Side-chain changes in a minibinder against a CHCH domain-containing protein

Our target is a CHCH domain-containing protein from Saprolegniaceae.

The target sequence is: MSSNAPSTDSTALTCAAPIFGKECAGVNKAFLICKSKDENPRACLIPGEAVTTCVLKTLRTLETHCGPSYTAYKNAMDKNWHELKLCRKEQAAMEACYRDWKATQQQ

The starting binder sequence is: MLSEKELKFLKEEIQAASILGYIMDYLEERGLEFEYPKDKEDFKKKLEELIEIVEEEVLKKAIKEMKKNVEEYYDYLYEN

Predicted structure:
């Protein structure tokens, strides 16, 4: 088992966003619908927790099964001042690893 | 062990990043790219541009809320 706990610093979250934007789309939408109806910050705790759970699960998967490509992408973004156009190769490698891993889980 | 305040902050960071993921997926499906902001002023400008582009009302409302609290969301997403 991977010994890595999920990192939630800004670089980790922003680099993983393309992955959990797709993986967590449904819970994201449900959360935003809830927020659009109720200004009370406590009214949407349950859908908010669903988002948090989905994102953390996605981060753990990246660290456990795509650690090298995810780390390389994070390092490239830090080195290049988060200029994504300079890091497209690394982003593509991380996304490809995640897609390949997910395909093996659908047998 | 995280305090109640630290846990609340972490959840808000994650939820902010989740909205960013939603925006990026929305733009990708339309053949557009999101370039990360250079600073807080650039972030506000990018949010203003997104409000013009996004047609889905729920997402547009979320982006407007981000713009209203631009410094908090910038700190959540890009400062750590």
């Amino acid at each position: 088992m991977s010994s890595n706990a999920p990192s939630t610093d800004s670089t980790a979250l922003t680099c993983a966003a393309p992955i959990f934007g797709k993986e967590c789309a449904g819970v994201n939408k449900a959360f935003l619908i809830c927020k659009s109806k109720d200004e009370n910050p406590r009214a949407c705790l349950i859908p908010g927790e669903a988002v948090t759970t989905c994102v953390l699960k996605t981060l753990r998967t990246l660290e456990t099964h795509c650690g090298p490509s995810y780390t390389a992408y994070k390092n490239a973004m830090d080195k290049n001042w988060h200029e994504l156009k300079l890091c497209r190769k690394e982003q593509a490698a991380m996304e490809a690893c995640y897609r390949d891993w997910k395909a093996t889980q659908q047998q | 062990m995280l305090s109640e305040k630290e846990l609340k902050f972490l959840k808000e960071e994650i939820q902010a990043a989740s909205i960013l993921g939603y925006i990026m997926d929305y733009l990708e499906e339309r053949g557009l790219e999101f370039e990360y902001p250079k600073d807080k002023e650039d972030f506000k400008k990018k949010l203003e541009e997104l409000i013009e582009i996004v047609e889905e009302e729920v997402l547009k409302k979320a982006i407007k809320e981000m713009k209203k609290n631009v410094e908090e969301y910038y700190d959540y997403l890009y400062e750590n």

Every structure and outcome here reflects a computer model's view of the interface, and none is a laboratory measurement.

We begin with two binder changes, E to S at position 13 and Q to S at position 15. E13 only grazes the target's T8 and L13, while Q15 rests on target F31 and hydrogen-bonds to the backbone of G48. If this variant is tested, it should come out ahead of the start, so it becomes the parent sequence, the one we build on. S13 brushes target L13, and S15 brushes F31 without that hydrogen bond. These contacts don't explain the gain, and we can't credit either change from this pair alone.

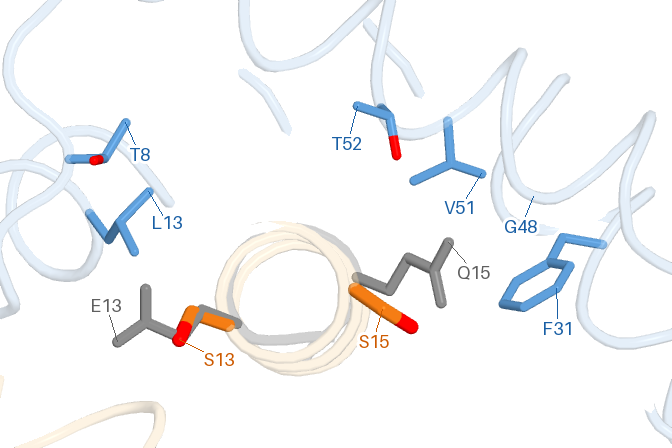
Binder E to S at position 13 and Q to S at position 15, with old side chains gray, new ones orange, and target residues including L13, F31 and G48 blue. In every panel, a dashed line is a polar contact in that particular model; some don't hold up in repeat predictions, and the text doesn't count them.

Next is L to F at position 59, in the binder's third helix, where the leucine has no lasting contact with the target. Here, predicted binding suffers. The phenylalanine reaches target K29 and L32, but binder Y22 loses its packing against those same residues, so the new ring probably crowds it out. We keep leucine.

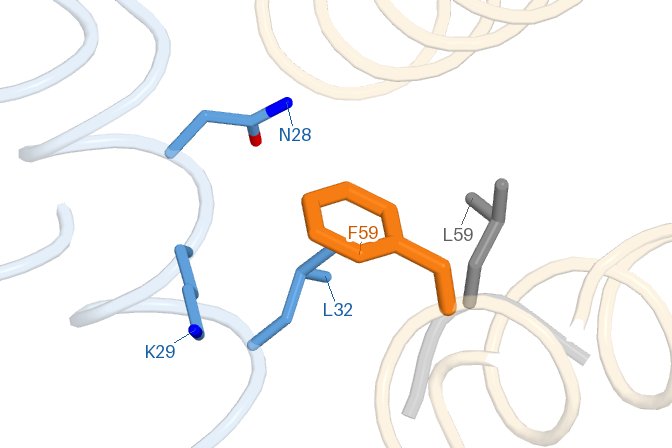
L to F at binder position 59, with target N28, K29 and L32.

Now take E to Y at position 33, in a binder loop. The glutamate lies against target L84 and forms a salt bridge with R88. In this model, the change appears to leave the binder no better or worse at binding. Tyrosine leans on both residues, perhaps making up in packing what it loses in charge pairing. The parent sequence stays.

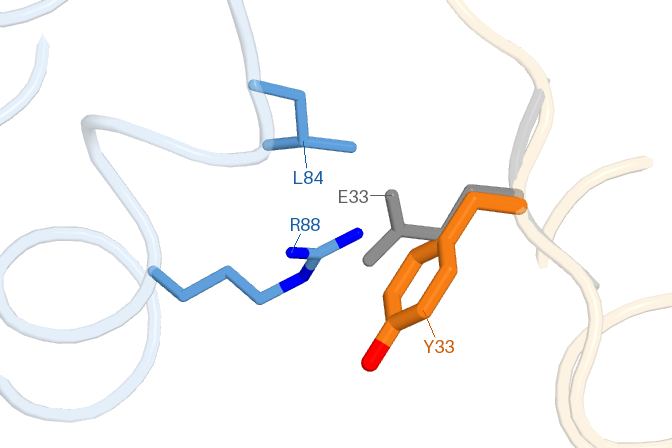
E to Y at binder position 33, with target L84 and R88.

In the binder's fourth helix we have L to E at position 77, where the leucine only skims target S10 and T14. This change is predicted to reduce affinity greatly. The glutamate hydrogen-bonds to T14, but binder L20 and Y78 both lose their packing on that threonine. A charged group may unsettle a spot better served by a hydrophobic one.

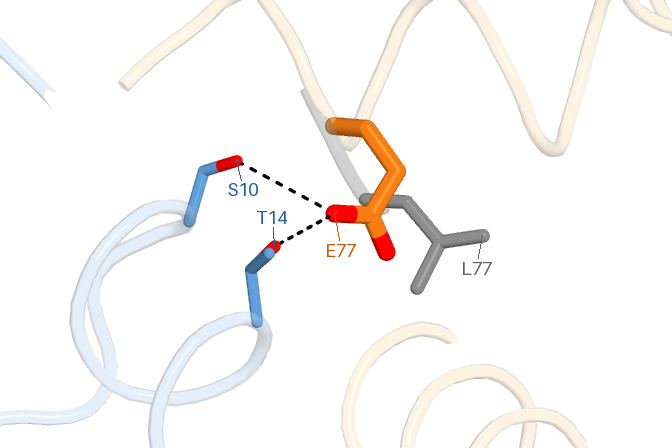
L to E at binder position 77, with target S10 and T14.

The next variant combines G to I at position 21 with K to R at position 61. The binder's G21 lightly touches target A17 and the target's own G21, while K61 lies against target S36 and hydrogen-bonds to its backbone. If tested, this pair should come out far behind the parent sequence. I21 presses on target A17, and R61 stays against S36 without the hydrogen bond. Binder L20 loses target T14 and A17, and binder S18 loses its backbone bond to target N28. Isoleucine may wedge the helices apart, though either change could contribute.

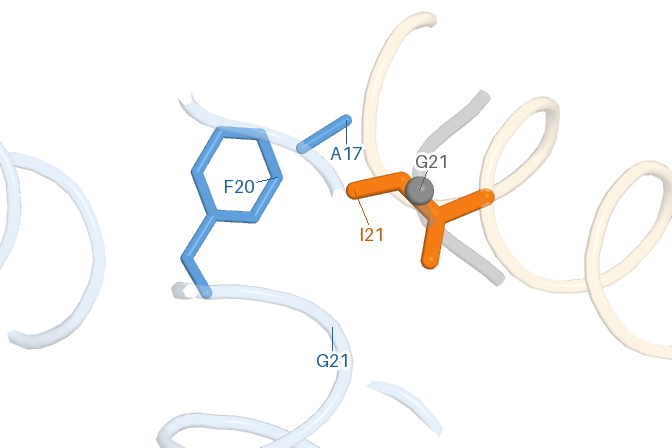
G to I at binder position 21, with target A17, F20 and G21.

What about E to K at both positions 33 and 56? Binder E33 touches target L84 and pairs with R88, and binder E56 pairs with target K29. With these changes, predicted binding suffers badly. The model cannot place the binder reliably, so we have no new contacts to read. Repulsion is a plausible cause, since both lysines would face positive charges.

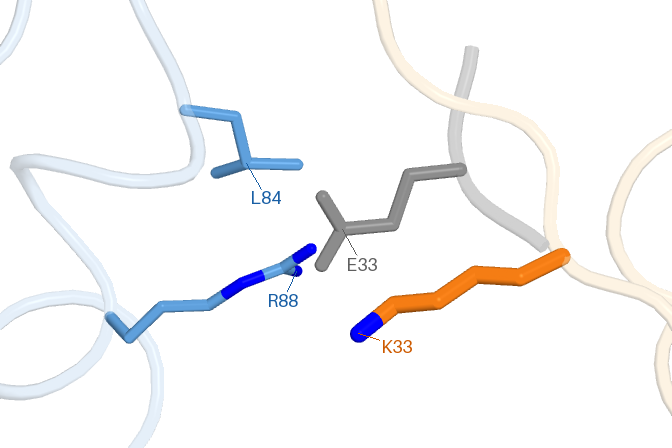
E to K at binder position 33, with target L84 and R88.

Now comes S to Q at position 15, restoring the starting residue where serine just brushes target F31. In this model, the binder appears better at binding, and this becomes the parent sequence. Glutamine packs against target F31 and G48 and hydrogen-bonds to T52 and the G48 backbone, probably because it has the reach serine lacks. Only S13 now differs from the start, so we can assign the earlier gain to that change.

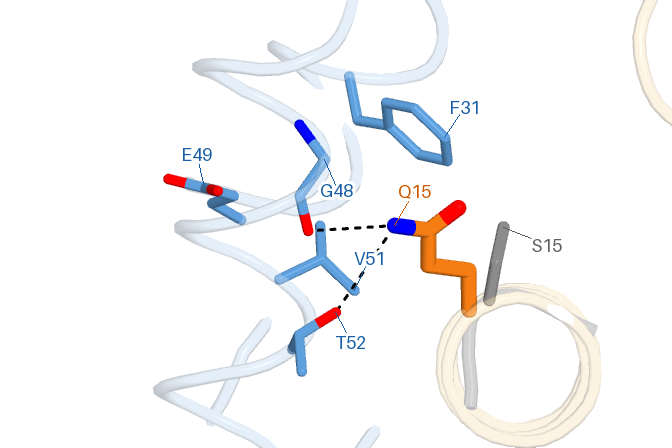
S to Q at binder position 15, with target F31, G48 and T52.

We move to Y to N at position 36, a binder loop residue whose ring lies against target T14 and H82. For the complex, this is predicted to be an affinity-enhancing change, and we carry it forward. Asparagine hydrogen-bonds to the backbone of target H82 and touches L84. Next door, binder E35 gains packing on target E83 and L84 and a bond to the L84 backbone. The smaller polar residue seems to let the binder's loop settle against the target.

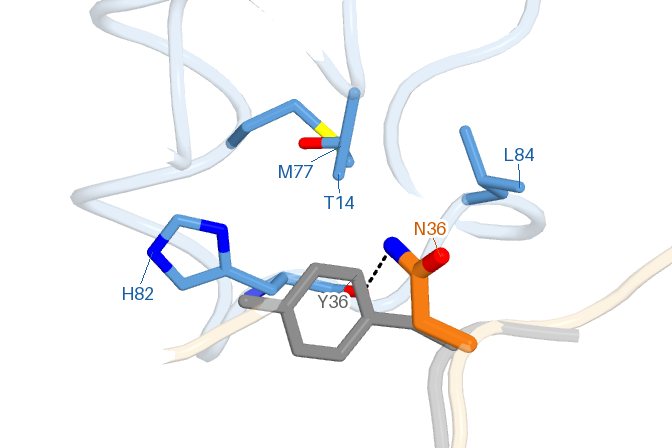
Y to N at binder position 36, with target T14, M77, H82 and L84.

Then we have V to A at position 58, where the binder's valine sits against target L32 and I33. Put to the test, it should come out level with the parent sequence. Alanine still touches both. Binder L59 picks up target L32 as binder A62 lets go, and binder E56 loses its bridge to target K29. The helix may shift enough to compensate. Valine stays.

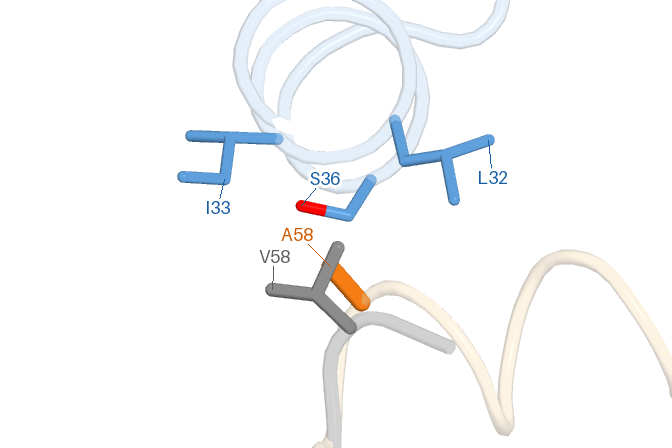
V to A at binder position 58, with target L32, I33 and S36.

Consider M to A at position 24 together with E to K at position 33. Binder M24 covers target A17 and P18, and E33 pairs with target R88. For this pair, computed binding suffers. A24 retains only P18, K33 lies against R88 with no salt bridge, and binder Q15, L20 and Y22 each lose some contact. Reduced hydrophobic cover, like charges meeting, or both could be responsible.

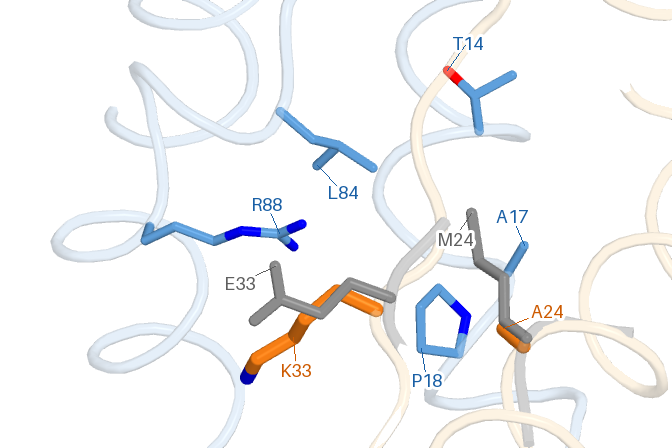
Binder M to A at position 24 and E to K at position 33, with target A17, P18 and R88.

We return to the leucine that skims target S10 and T14, with L to Q at position 77. In this model, the change appears to leave the binder much worse at binding. Q77 makes a backbone hydrogen bond to target T14, but binder Y78 again loses T14, and binder M24 loses target A17. Glutamine is neutral, so charge alone is unlikely to explain this position's sensitivity.

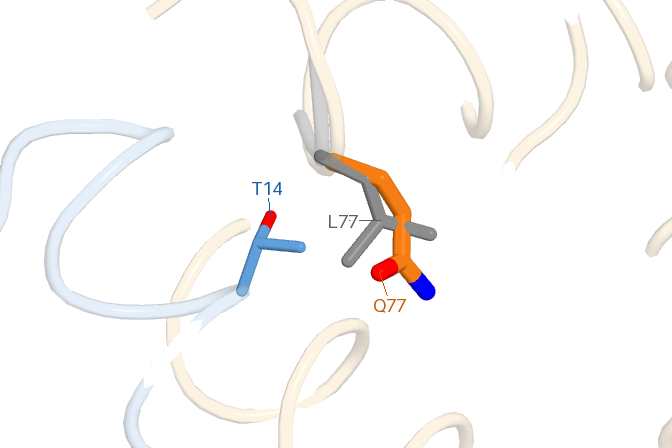
L to Q at binder position 77, with target T14.

Next come E to R at position 28 and Y to E at position 73. Binder E28 forms a salt bridge with target K22, and Y73 grazes target K35. Together, the changes are expected to reduce affinity. R28 pairs with target E95 instead, E73 finds no stable partner, and binder N80 loses contacts with target D9 and S10. The new bridge may be a poor substitute, or the tyrosine may support the binder's fold.

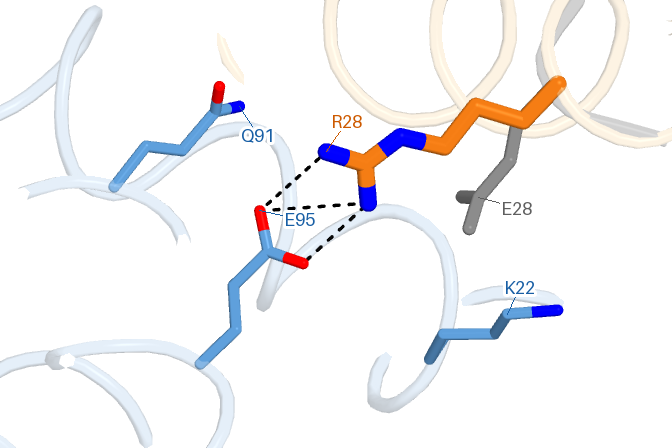
E to R at binder position 28, with target K22, Q91 and E95.

At the binder's tail we have N to I at position 80. The asparagine rests on target D9 and S10 and hydrogen-bonds with S10. If tested, this variant should finish level with the parent sequence. Isoleucine only brushes target S10, T11 and H82, suggesting that the terminal hydrogen bonds add little. We keep asparagine.

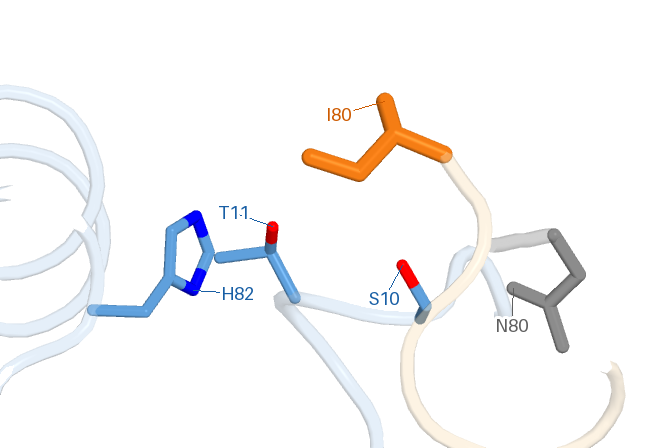
N to I at binder position 80, with the old binder laid onto the new pose beside target S10, T11 and H82.

Now try L to Y at position 77, again replacing the leucine at the edge of target S10 and T14. With tyrosine, predicted binding suffers severely. It touches the same residues just as faintly, so the contacts don't explain the drop. Taken with glutamate and glutamine, the result suggests that leucine's shape and nonpolar character matter, perhaps for positioning the fourth helix.

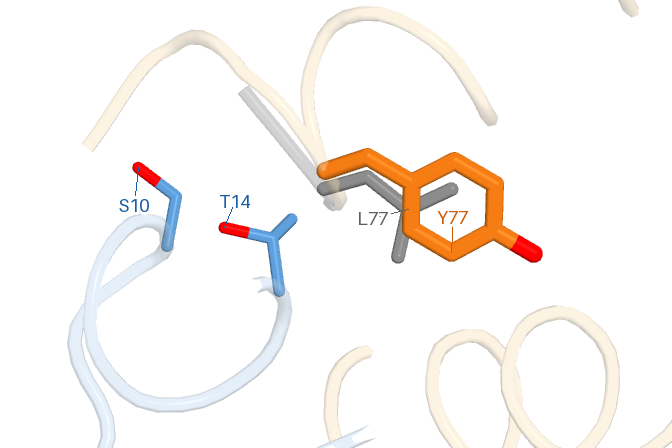
L to Y at binder position 77, with target S10 and T14.

Here is G to A at position 21, where the binder's glycine lightly meets target A17 and G21. In this model, the binder appears worse at binding. Alanine packs against target A17 and F20, but binder L20 loses A17, and binder Q15 loses its hydrogen bonds to target G48 and T52. Even a methyl group seems to disturb how the first helix sits, which fits the isoleucine variant too.

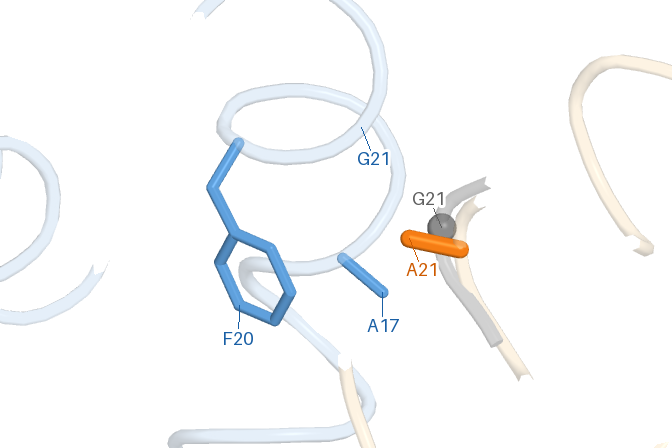
G to A at binder position 21, with target A17, F20 and G21.

We revisit E to Y at position 33, now in a parent sequence carrying Q15 and N36, where the glutamate still pairs with target R88. The change is predicted to be affinity-neutral. Tyrosine lies against R88, and packing again seems a fair trade for the salt bridge. Glutamate stays.

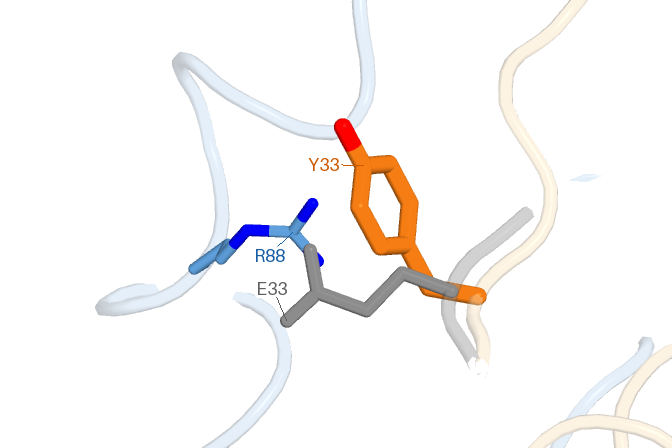
E to Y at binder position 33, with target R88.

Another variant pairs L to Y at position 20 with E to K at position 28. Binder L20 sits on target T14 and A17, and E28 pairs with target K22. If tested, it should fall behind the parent sequence. Y20 keeps the leucine's partners and K28 turns to target E95, while binder Q15 loses its hydrogen bonds and binder M24 loses target A17. The larger ring may shift the helix, or the charge reversal may be costly; we can't separate them.

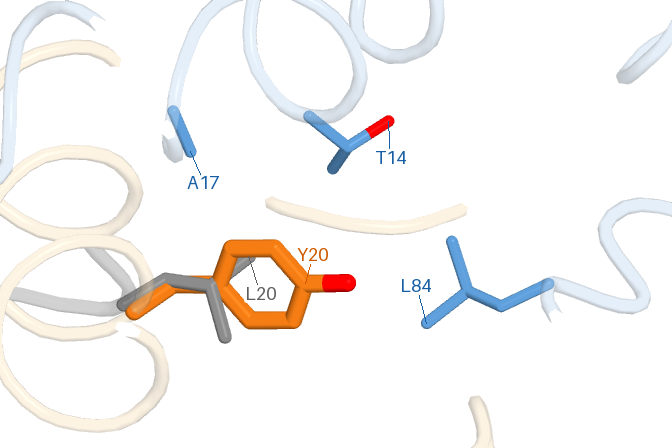
L to Y at binder position 20, with target T14, A17 and L84.

Now take K to N at position 11, where the binder's lysine forms a salt bridge with target E49. Here, predicted binding is essentially unaffected. Asparagine hydrogen-bonds to target T52 instead, probably exchanging one polar contact for a comparable one. Lysine stays.

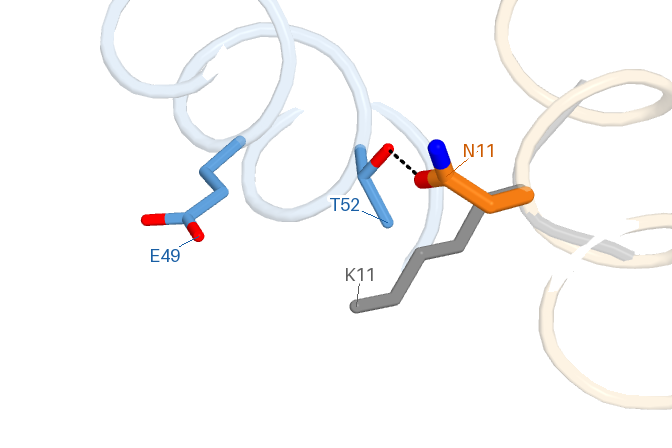
K to N at binder position 11, with target E49 and T52.

The best design in the series carries E to S at position 13 and Y to N at position 36, with Q15 as it began. It is predicted to bind far better than the start, and the model is confident about its interface.

Its sequence is: MLSEKELKFLKESIQAASILGYIMDYLEERGLEFENPKDKEDFKKKLEELIEIVEEEVLKKAIKEMKKNVEEYYDYLYEN

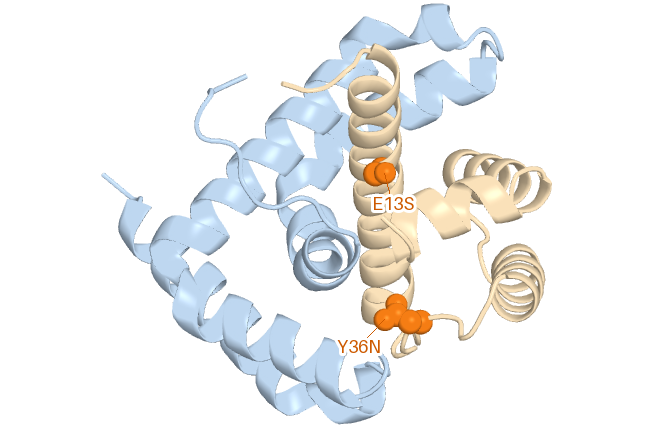
The whole final complex, with the target pale blue, the binder pale orange, and side chains that differ from the start as orange spheres.

So what does this target want? The predictions favor a closely seated first helix. Binder Q15 supplies a long polar side chain for target G48 and T52, binder G21 leaves room at target A17, and hydrophobic L20 and M24 cover target T14, A17 and P18. Binder I14 against target T52, V55 and L56, binder S18 at target N28, and binder I19 and Y22 at target L32 also carry the modelled interface, though no variant changes them.

The predictions also favor serine over glutamate at binder position 13, a small polar asparagine at 36 to meet the target's backbone, and leucine at 77, however slight its contact. Acidic binder residues face target K22, K29 and R88, although tyrosine serves about as well at position 33. Positions 11, 58 and 80 each tolerate the one replacement tried.

They disfavor added bulk at binder position 21, phenylalanine at 59, and glutamate, glutamine or tyrosine at 77. Every variant with a positive charge at 28, 33 or 56 also falls behind, though always with a second change present. Across the series, a new contact tends not to help predicted binding when it displaces those the first helix already makes.